# A nanobody against a FeoA-like domain, one side chain at a time

Our target was a ferrous iron transporter FeoA-like domain-containing protein from the Terrabacteria group: MQPLTKVMQGATCTVKWALGLPETVEKLHELKIEQGSKLQVVCKSSDYMIIGVGSKRYAVGNEIAGRIQV

Our starting binder was this nanobody: EVQLLESGGGLVQPGGSLRLSCAASGFTFSSYAMSWVRQAPGKGPEWVSGIDSKTNKKYYADSVQGRFTISRDNSKNTLYLQMNSLRAEDTAVYYCARGLDDGGFIFRVDDDFDSRGQGTLVTVSS

Backbone model:
Amino acid sequence: MQPLTKVMQGATCTVKWALGLPETVEKLHELKIEQGSKLQVVCKSSDYMIIGVGSKRYAVGNEIAGRIQV
Amino acid sequence: EVQLLESGGGLVQPGGSLRLSCAASGFTFSSYAMSWVRQAPGKGPEWVSGIDSKTNKKYYADSVQGRFTISRDNSKNTLYLQMNSLRAEDTAVYYCARGLDDGGFIFRVDDDFDSRGQGTLVTVSS
Repeated sequence: MQPLTKVMQGATCTVKWALGLPETVEKLHELKIEQGSKLQVVCKSSDYMIIGVGSKRYAVGNEIAGRIQV
Repeated sequence: EVQLLESGGGLVQPGGSLRLSCAASGFTFSSYAMSWVRQAPGKGPEWVSGIDSKTNKKYYADSVQGRFTISRDNSKNTLYLQMNSLRAEDTAVYYCARGLDDGGFIFRVDDDFDSRGQGTLVTVSS
């Protein structure tokens, strides 16, 4: 199990769980970023990453991405 | 009601500069991360730049790094994008977008990004 921020760009992974403020976790679930979801790491930068969830793309700060365990 | 109104676009020669503005209303502007997303004719939206709400940390796509500068003025509820060294591939309609969470940096960057205005057209052409 590792934080999403450790996954290499271009790789696909499966979400195990996410931690954070209740509102942030609820928002992630609305975006289908929840246990069992497959994520693609589309792009990584020093402070954020772009992830794919199905056909959708999100720019996510590393503080939030680091709380998503895969 | 959330409203975002983009302005400042126009026709400019390659190598030129433009400054875009986004007037925001209907929400606590200072509490949200903000970003610019552009859409070239016939293409999907491309995330360009973002700025968080707490530290004013700035984020840029590789395609614009070093040429564009995002900023915000919370006293005027306004987001800015200074675009320098413009290229033909920067031609697009530029939209501002509010972050999805008032405490974090999360933006939708596909075809359904959170935009409230018509956008502002930037054309870079000789």

The site combined target strands, including the stretch from Lys56 to Gly61, with helices bearing Lys27, Leu31 and Ile64. The binder's CDR3 loop lay along that stretch, making backbone hydrogen bonds to Arg57, Ala59 and Gly61, while its CDR2 and framework met the target around Asp47 and Tyr48. Residue numbers run sequentially along each chain and follow no antibody scheme.

Every structure and binding effect here was predicted by a model, and none is an experimental finding. Each step made a substitution in the current lead, the best design up to that point, and was compared with it.

## CDR3 along the strand and helices

We began with F107W, and the binder was predicted to grip the target worse. Binder Phe107 had made a backbone hydrogen bond to target Ala59. With tryptophan, the model could not place the binder reliably. The larger ring may have been hard to fit beside the paired backbones, but there were no trustworthy contacts to confirm that.

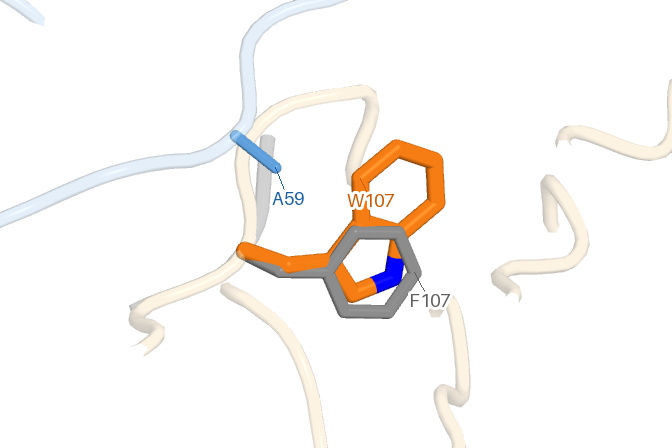
F107W beside target Ala59, with the old side chain in gray, the new one in orange and the target in blue. Dashes in these pictures mark polar contacts in a single prediction; a bond that most other predictions lack is treated as absent in the text.

L100K rendered the binder less potent in the prediction. Binder Leu100 had rested against target Lys27 and Leu31, and the lysine version found no dependable binding arrangement. Plausibly, a positive charge suited neither the greasy leucine nor the like-charged lysine.

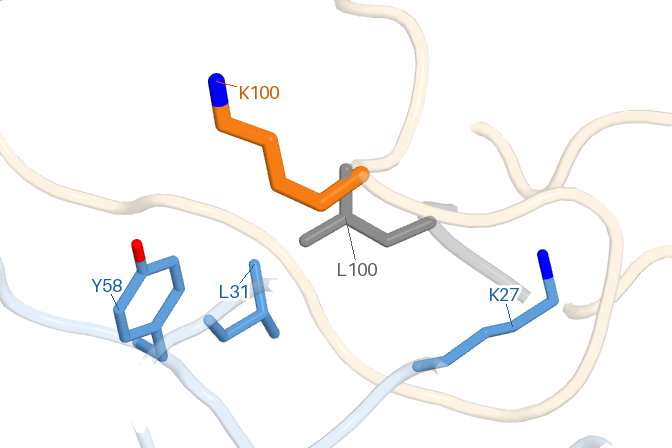
L100K with target Lys27, Leu31 and Tyr58.

F113D was expected to leave binding about as it was. Neither phenylalanine nor aspartate made lasting contact with the target from this late CDR3 position, which probably explains why such different chemistry mattered so little. The starting design remained the current lead.

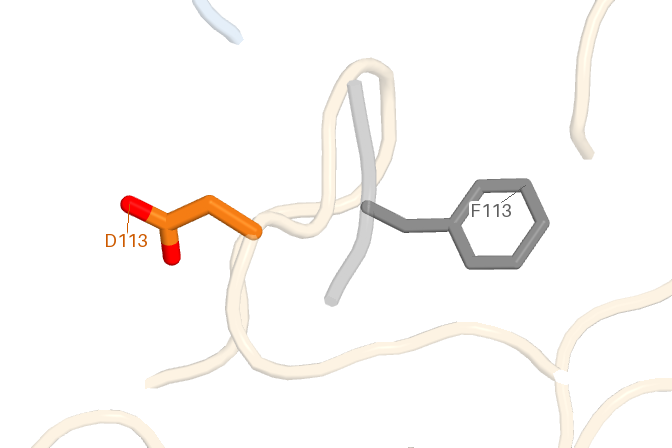
F113D, with the old binder laid onto the new pose and no target residue near enough to draw.

For F105P, the computed outcome was strongly positive for binding. Binder Phe105 had touched target Gly61 and hydrogen-bonded to its backbone. Proline kept both interactions and also met Glu63 and Ile64. Elsewhere, binder Pro45 gained a backbone hydrogen bond to target Arg57, binder Tyr59 reached target Gly61 and Glu63, and binder Arg108 left the like-charged target Lys56. Proline's ring restricts the backbone, so it may have held CDR3 in a shape that seated the whole interface better. This design became the current lead.

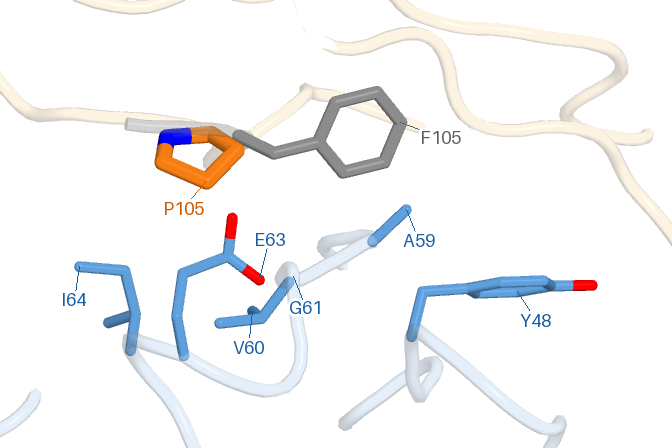
F105P among target residues including Gly61, Glu63 and Ile64.

Our model estimated that G104I diminished binding. Binder Gly104 had no persistent partner, whereas isoleucine touched target Lys27. However, binder Leu100 lost target Leu31, binder Ile106 lost target Leu28 and Ile64, and binder Asp52 came near the similarly negative target Glu63. A branched residue may have distorted the turn, trading hydrophobic packing for surface contacts.

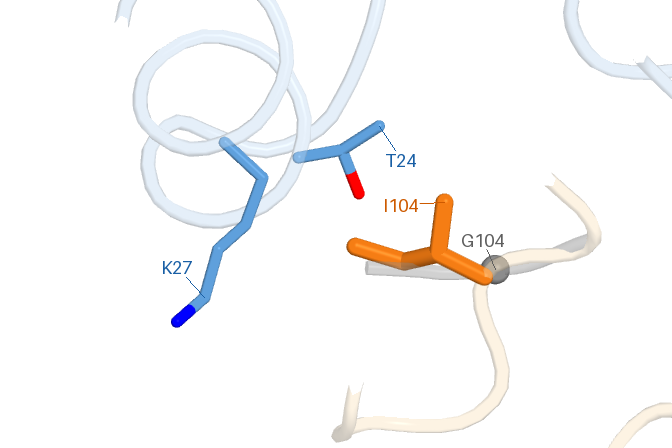
G104I near target Thr24 and Lys27.

With G103L introduced, predicted affinity fell. Binder Gly103 had only grazed the helices, and leucine pressed against target Thr24, Lys27 and Leu28. Meanwhile, binder Leu100, Pro105 and Ile106 lost their respective contacts with target Lys27, Glu63 and Leu28. The new side chain seemed to compete with its neighbours for the same surface, and both glycines stayed.

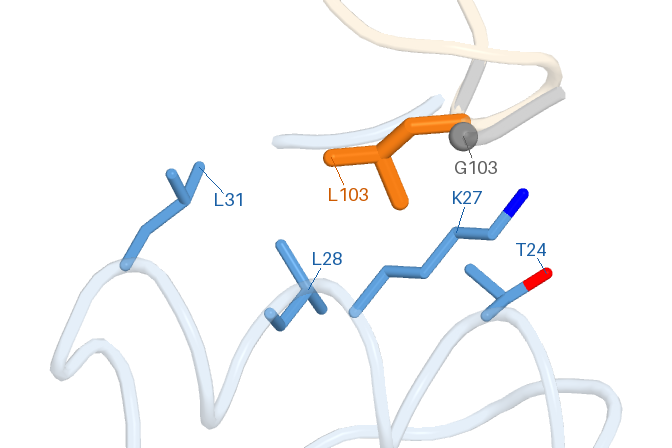
G103L with target Thr24, Lys27, Leu28 and Leu31.

## Around target Gly61 and Glu63

With P105L, the modelled binder gripped the target far worse. Leucine preserved the backbone hydrogen bond to target Gly61 but gave up proline's packing against Gly61, Glu63 and Ile64. Farther away, target Arg57 lost its hydrogen bond with binder Pro45 and its salt bridge with binder Asp110. Being hydrophobic was apparently not enough at this position.

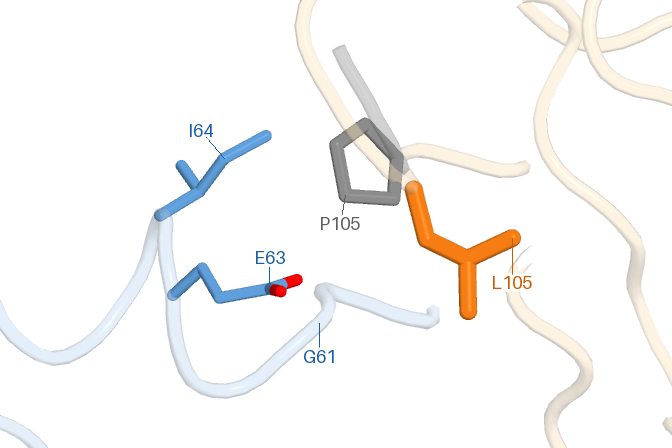
P105L facing target Gly61, Glu63 and Ile64.

P105N left the binder much less potent, according to the model. Asparagine retained the backbone bond and the packing against target Gly61 and Ile64, missing only Glu63 locally. Yet the same distant links to target Arg57 disappeared, and binder Arg108 returned near target Lys56, as it had with leucine. Such similar consequences from unlike side chains suggested that proline's hold on the loop was what mattered.

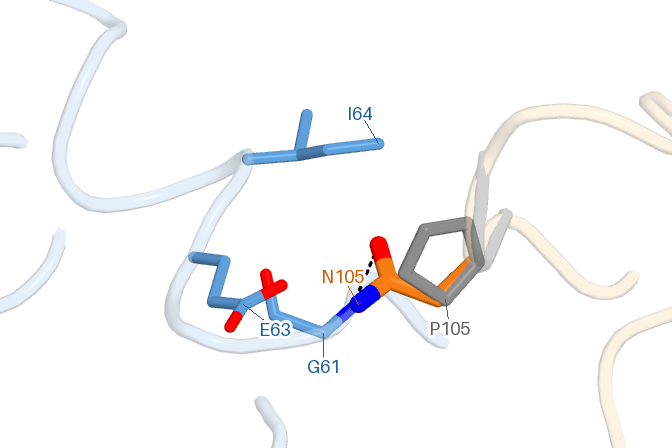
P105N beside target Gly61, Glu63 and Ile64.

Y59R, in CDR2, was expected to weaken binding severely. Binder Tyr59 had lain against target Asp47 and Gly61 and hydrogen-bonded to Glu63. You might think arginine would suit those acidic neighbours, but no reliable complex emerged. Perhaps charge could not replace a flat ring with a well-placed hydroxyl.

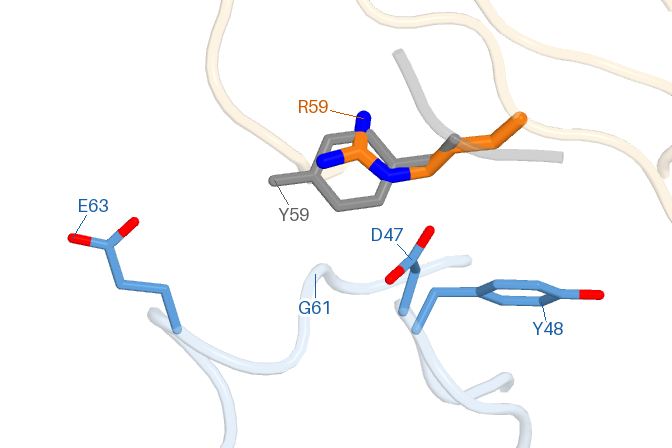
Y59R with target Asp47, Tyr48, Gly61 and Glu63.

## The target strand and its flanking surfaces

Computed against the current lead, V109E came out strongly negative for binding. In CDR3, Val109 had packed against target Arg57 and Tyr58. Glutamate kept the packing and backbone bond with Arg57 but lost Tyr58, and binder Pro45 lost its bond to Arg57. No salt bridge from the glutamate appeared, suggesting that this spot called for nonpolar packing despite the nearby arginine.

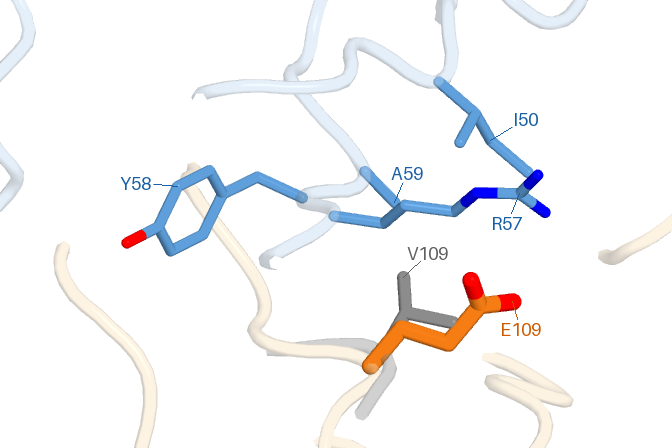
V109E alongside target Ile50, Arg57, Tyr58 and Ala59.

Our model estimated that I106W greatly diminished binding. Binder Ile106 had occupied a hydrophobic patch formed by target Leu28, Tyr58, Val60 and Ile64. Tryptophan touched all of these and added Leu31, Ile33 and Ile51, so the packing contacts alone did not explain the result. The bulky ring may have strained the fit, and binder Asp52 also came close to the like charge of target Glu63.

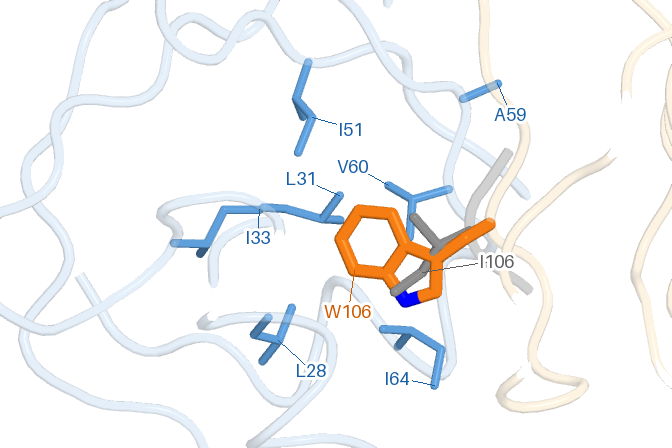
I106W among target residues including Leu28, Leu31, Val60 and Ile64.

With Y59K introduced in CDR2, computed affinity fell sharply. As with arginine, the model could not settle on a bound arrangement, so nothing could be seen to replace tyrosine's contacts with target Asp47, Gly61 and Glu63. Both results hinted that a flexible, positive side chain was a poor substitute for this ring.

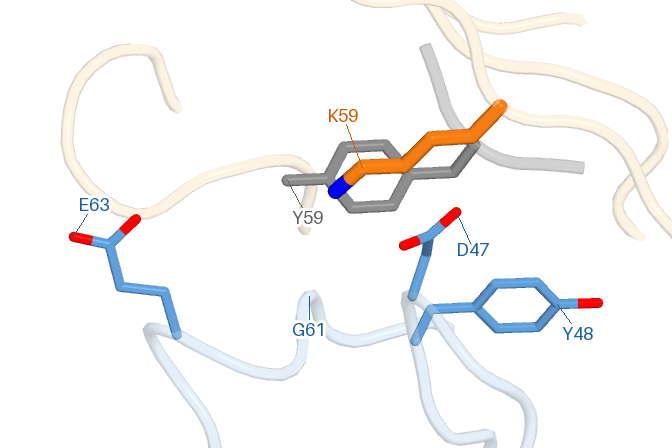
Y59K near target Asp47, Tyr48, Gly61 and Glu63.

With F107I, the binder's predicted grip was far worse. In the current lead, Phe107 both lay against target Ala59 and bonded to its backbone, and isoleucine kept only the bond. Binder Tyr59 also shifted from target Asp47 and Gly61 to Tyr48. Taken with the earlier tryptophan, this suggested a space matched to phenylalanine's size and flat shape.

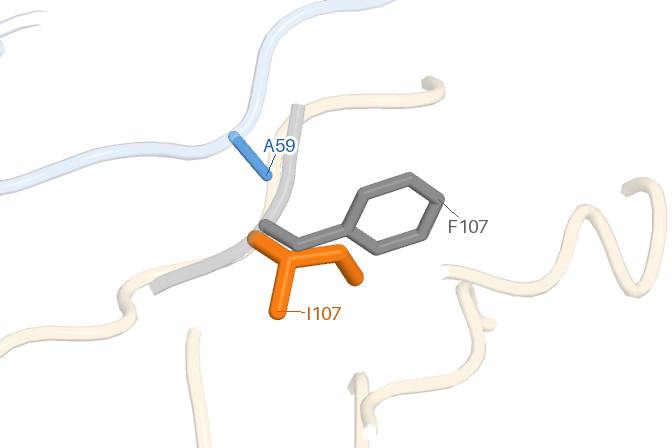
F107I next to target Ala59.

## The loop beside target Lys27

D101P rendered the binder much less potent in the model. Binder Asp101 had only brushed target Lys27, and proline made fuller contact with it. But binder Pro45 lost its hydrogen bond to target Arg57, and binder Asp110 its salt bridge to the same residue. A backbone restriction at this position may have favored a less suitable CDR3 shape.

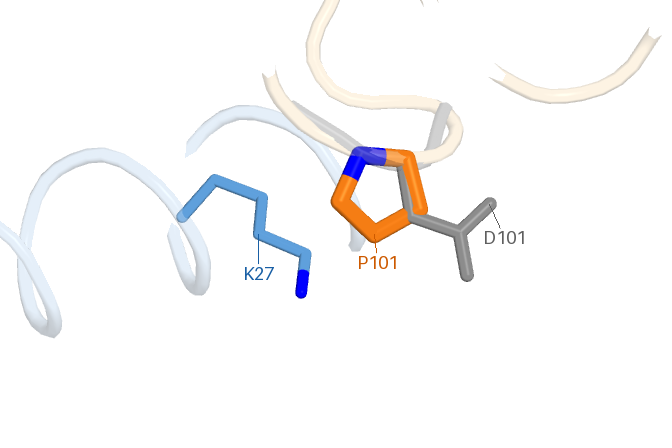
D101P beside target Lys27.

G103V was expected to leave binding about unchanged. Where glycine had skimmed the surface, valine leaned on target Lys27, and binder Asp101 gained a salt bridge to that lysine. Binder Leu100 lost target Lys27, and binder Ile106 lost target Leu28. Gains and losses may have balanced, with valine intruding less than leucine had. The current lead still carried F105P alone.

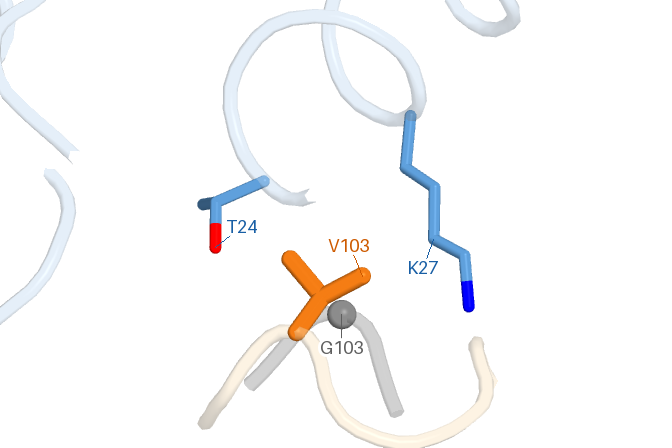
G103V with target Thr24 and Lys27.

## The target strands and the Asp47 loop

For V109W, the computed outcome was negative for binding. Tryptophan added target Ile50 and Ala59 to valine's packing partners, but the backbone hydrogen bond to Arg57 was lost. Binder Pro45 also lost its bond to that arginine, and binder Ile106 came away from target Tyr58. The large ring probably pried the paired backbones apart.

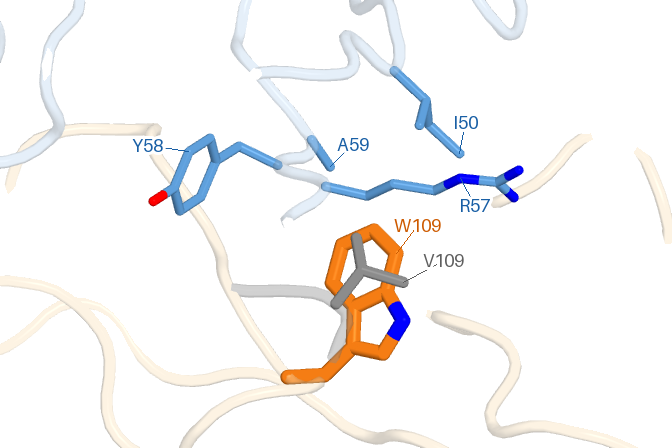
V109W against target Ile50, Arg57, Tyr58 and Ala59.

Our model estimated that K58R did not appreciably change binding. At this CDR2 position, lysine and arginine alike made only glancing contact with target Asp47. Keeping the charge at a peripheral site would be expected to matter little, and the substitution was not carried forward.

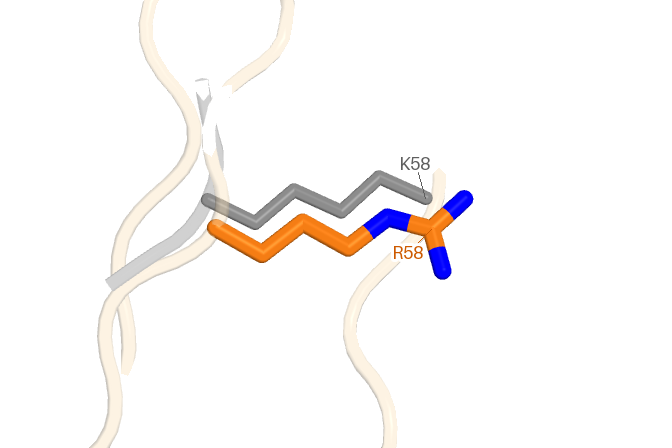
K58R, with no target residue close enough to be drawn.

With P105H introduced in CDR3, the binder's predicted affinity fell steeply. Proline had bonded to the backbone of target Gly61 and nestled against Gly61, Glu63 and Ile64. Histidine gave no trustworthy complex, so we had no new contacts to inspect. Like phenylalanine, leucine and asparagine, it lacks proline's backbone constraint, which may again have been the difference.

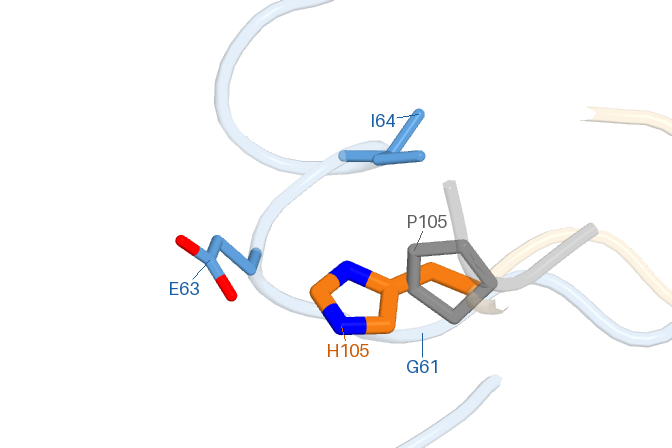
P105H near target Gly61, Glu63 and Ile64.

With V109I, the binder was predicted to grip the target better. Isoleucine preserved valine's backbone bond to target Arg57 and its packing against Arg57 and Tyr58, while also reaching Ile50. Binder Asp62 gained a backbone hydrogen bond to target Tyr48, although binder Leu100 and Pro105 let go of target Lys27 and Glu63, respectively. One extra carbon seemed enough to fill the space without disturbing the backbone pairing. This design became the current lead.

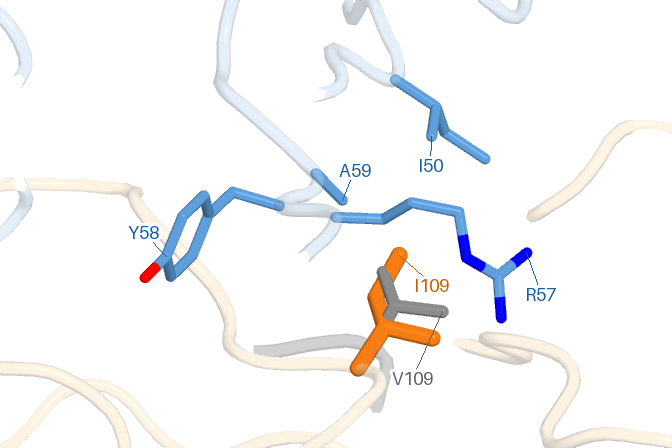
V109I with target Ile50, Arg57, Tyr58 and Ala59.

## The whole interface

The best design overall carried F105P and V109I, and it was predicted to bind far better than the starting nanobody. Its sequence was: EVQLLESGGGLVQPGGSLRLSCAASGFTFSSYAMSWVRQAPGKGPEWVSGIDSKTNKKYYADSVQGRFTISRDNSKNTLYLQMNSLRAEDTAVYYCARGLDDGGPIFRIDDDFDSRGQGTLVTVSS

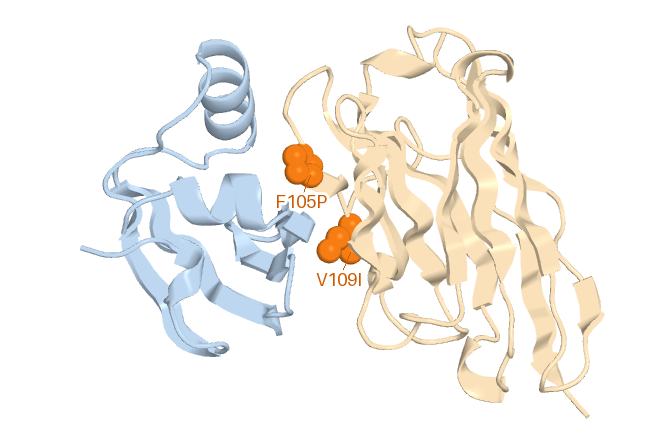
The whole final complex, with the target in pale blue, the binder in pale orange and the side chains from F105P and V109I as orange spheres.

So what did this target want from a binder? The predictions favored a CDR3 paired with the target strand, with binder positions 105, 107 and 109 bonded backbone to backbone with target Gly61, Ala59 and Arg57. Among the side chains tried, they preferred a rigid proline at 105, a flat phenylalanine at 107 and a medium-sized, branched isoleucine at 109. They also favored isoleucine at 106, in the hydrophobic patch of target Leu28, Tyr58, Val60 and Ile64, and a nonpolar leucine at 100 against target Leu31.

Around that core, the model preferred tyrosine at binder position 59, lying against target Asp47 and Gly61 and hydrogen-bonding to Glu63. Binder Trp47 covered target Tyr48 and Ala59, and binder Pro45 and Asp110 held target Arg57, though none of these binder residues was varied.

The predictions argued against tryptophan at binder positions 106, 107 and 109, positive charge at 59 and 100, glutamate at 109 and proline at 101. They also disfavored leucine at 103 and isoleucine at 104, although valine was tolerated at 103. Touching more of the target was often not enough: the predictions favored side chains that fitted their space while leaving the backbone pairing and the neighbouring interface largely in place.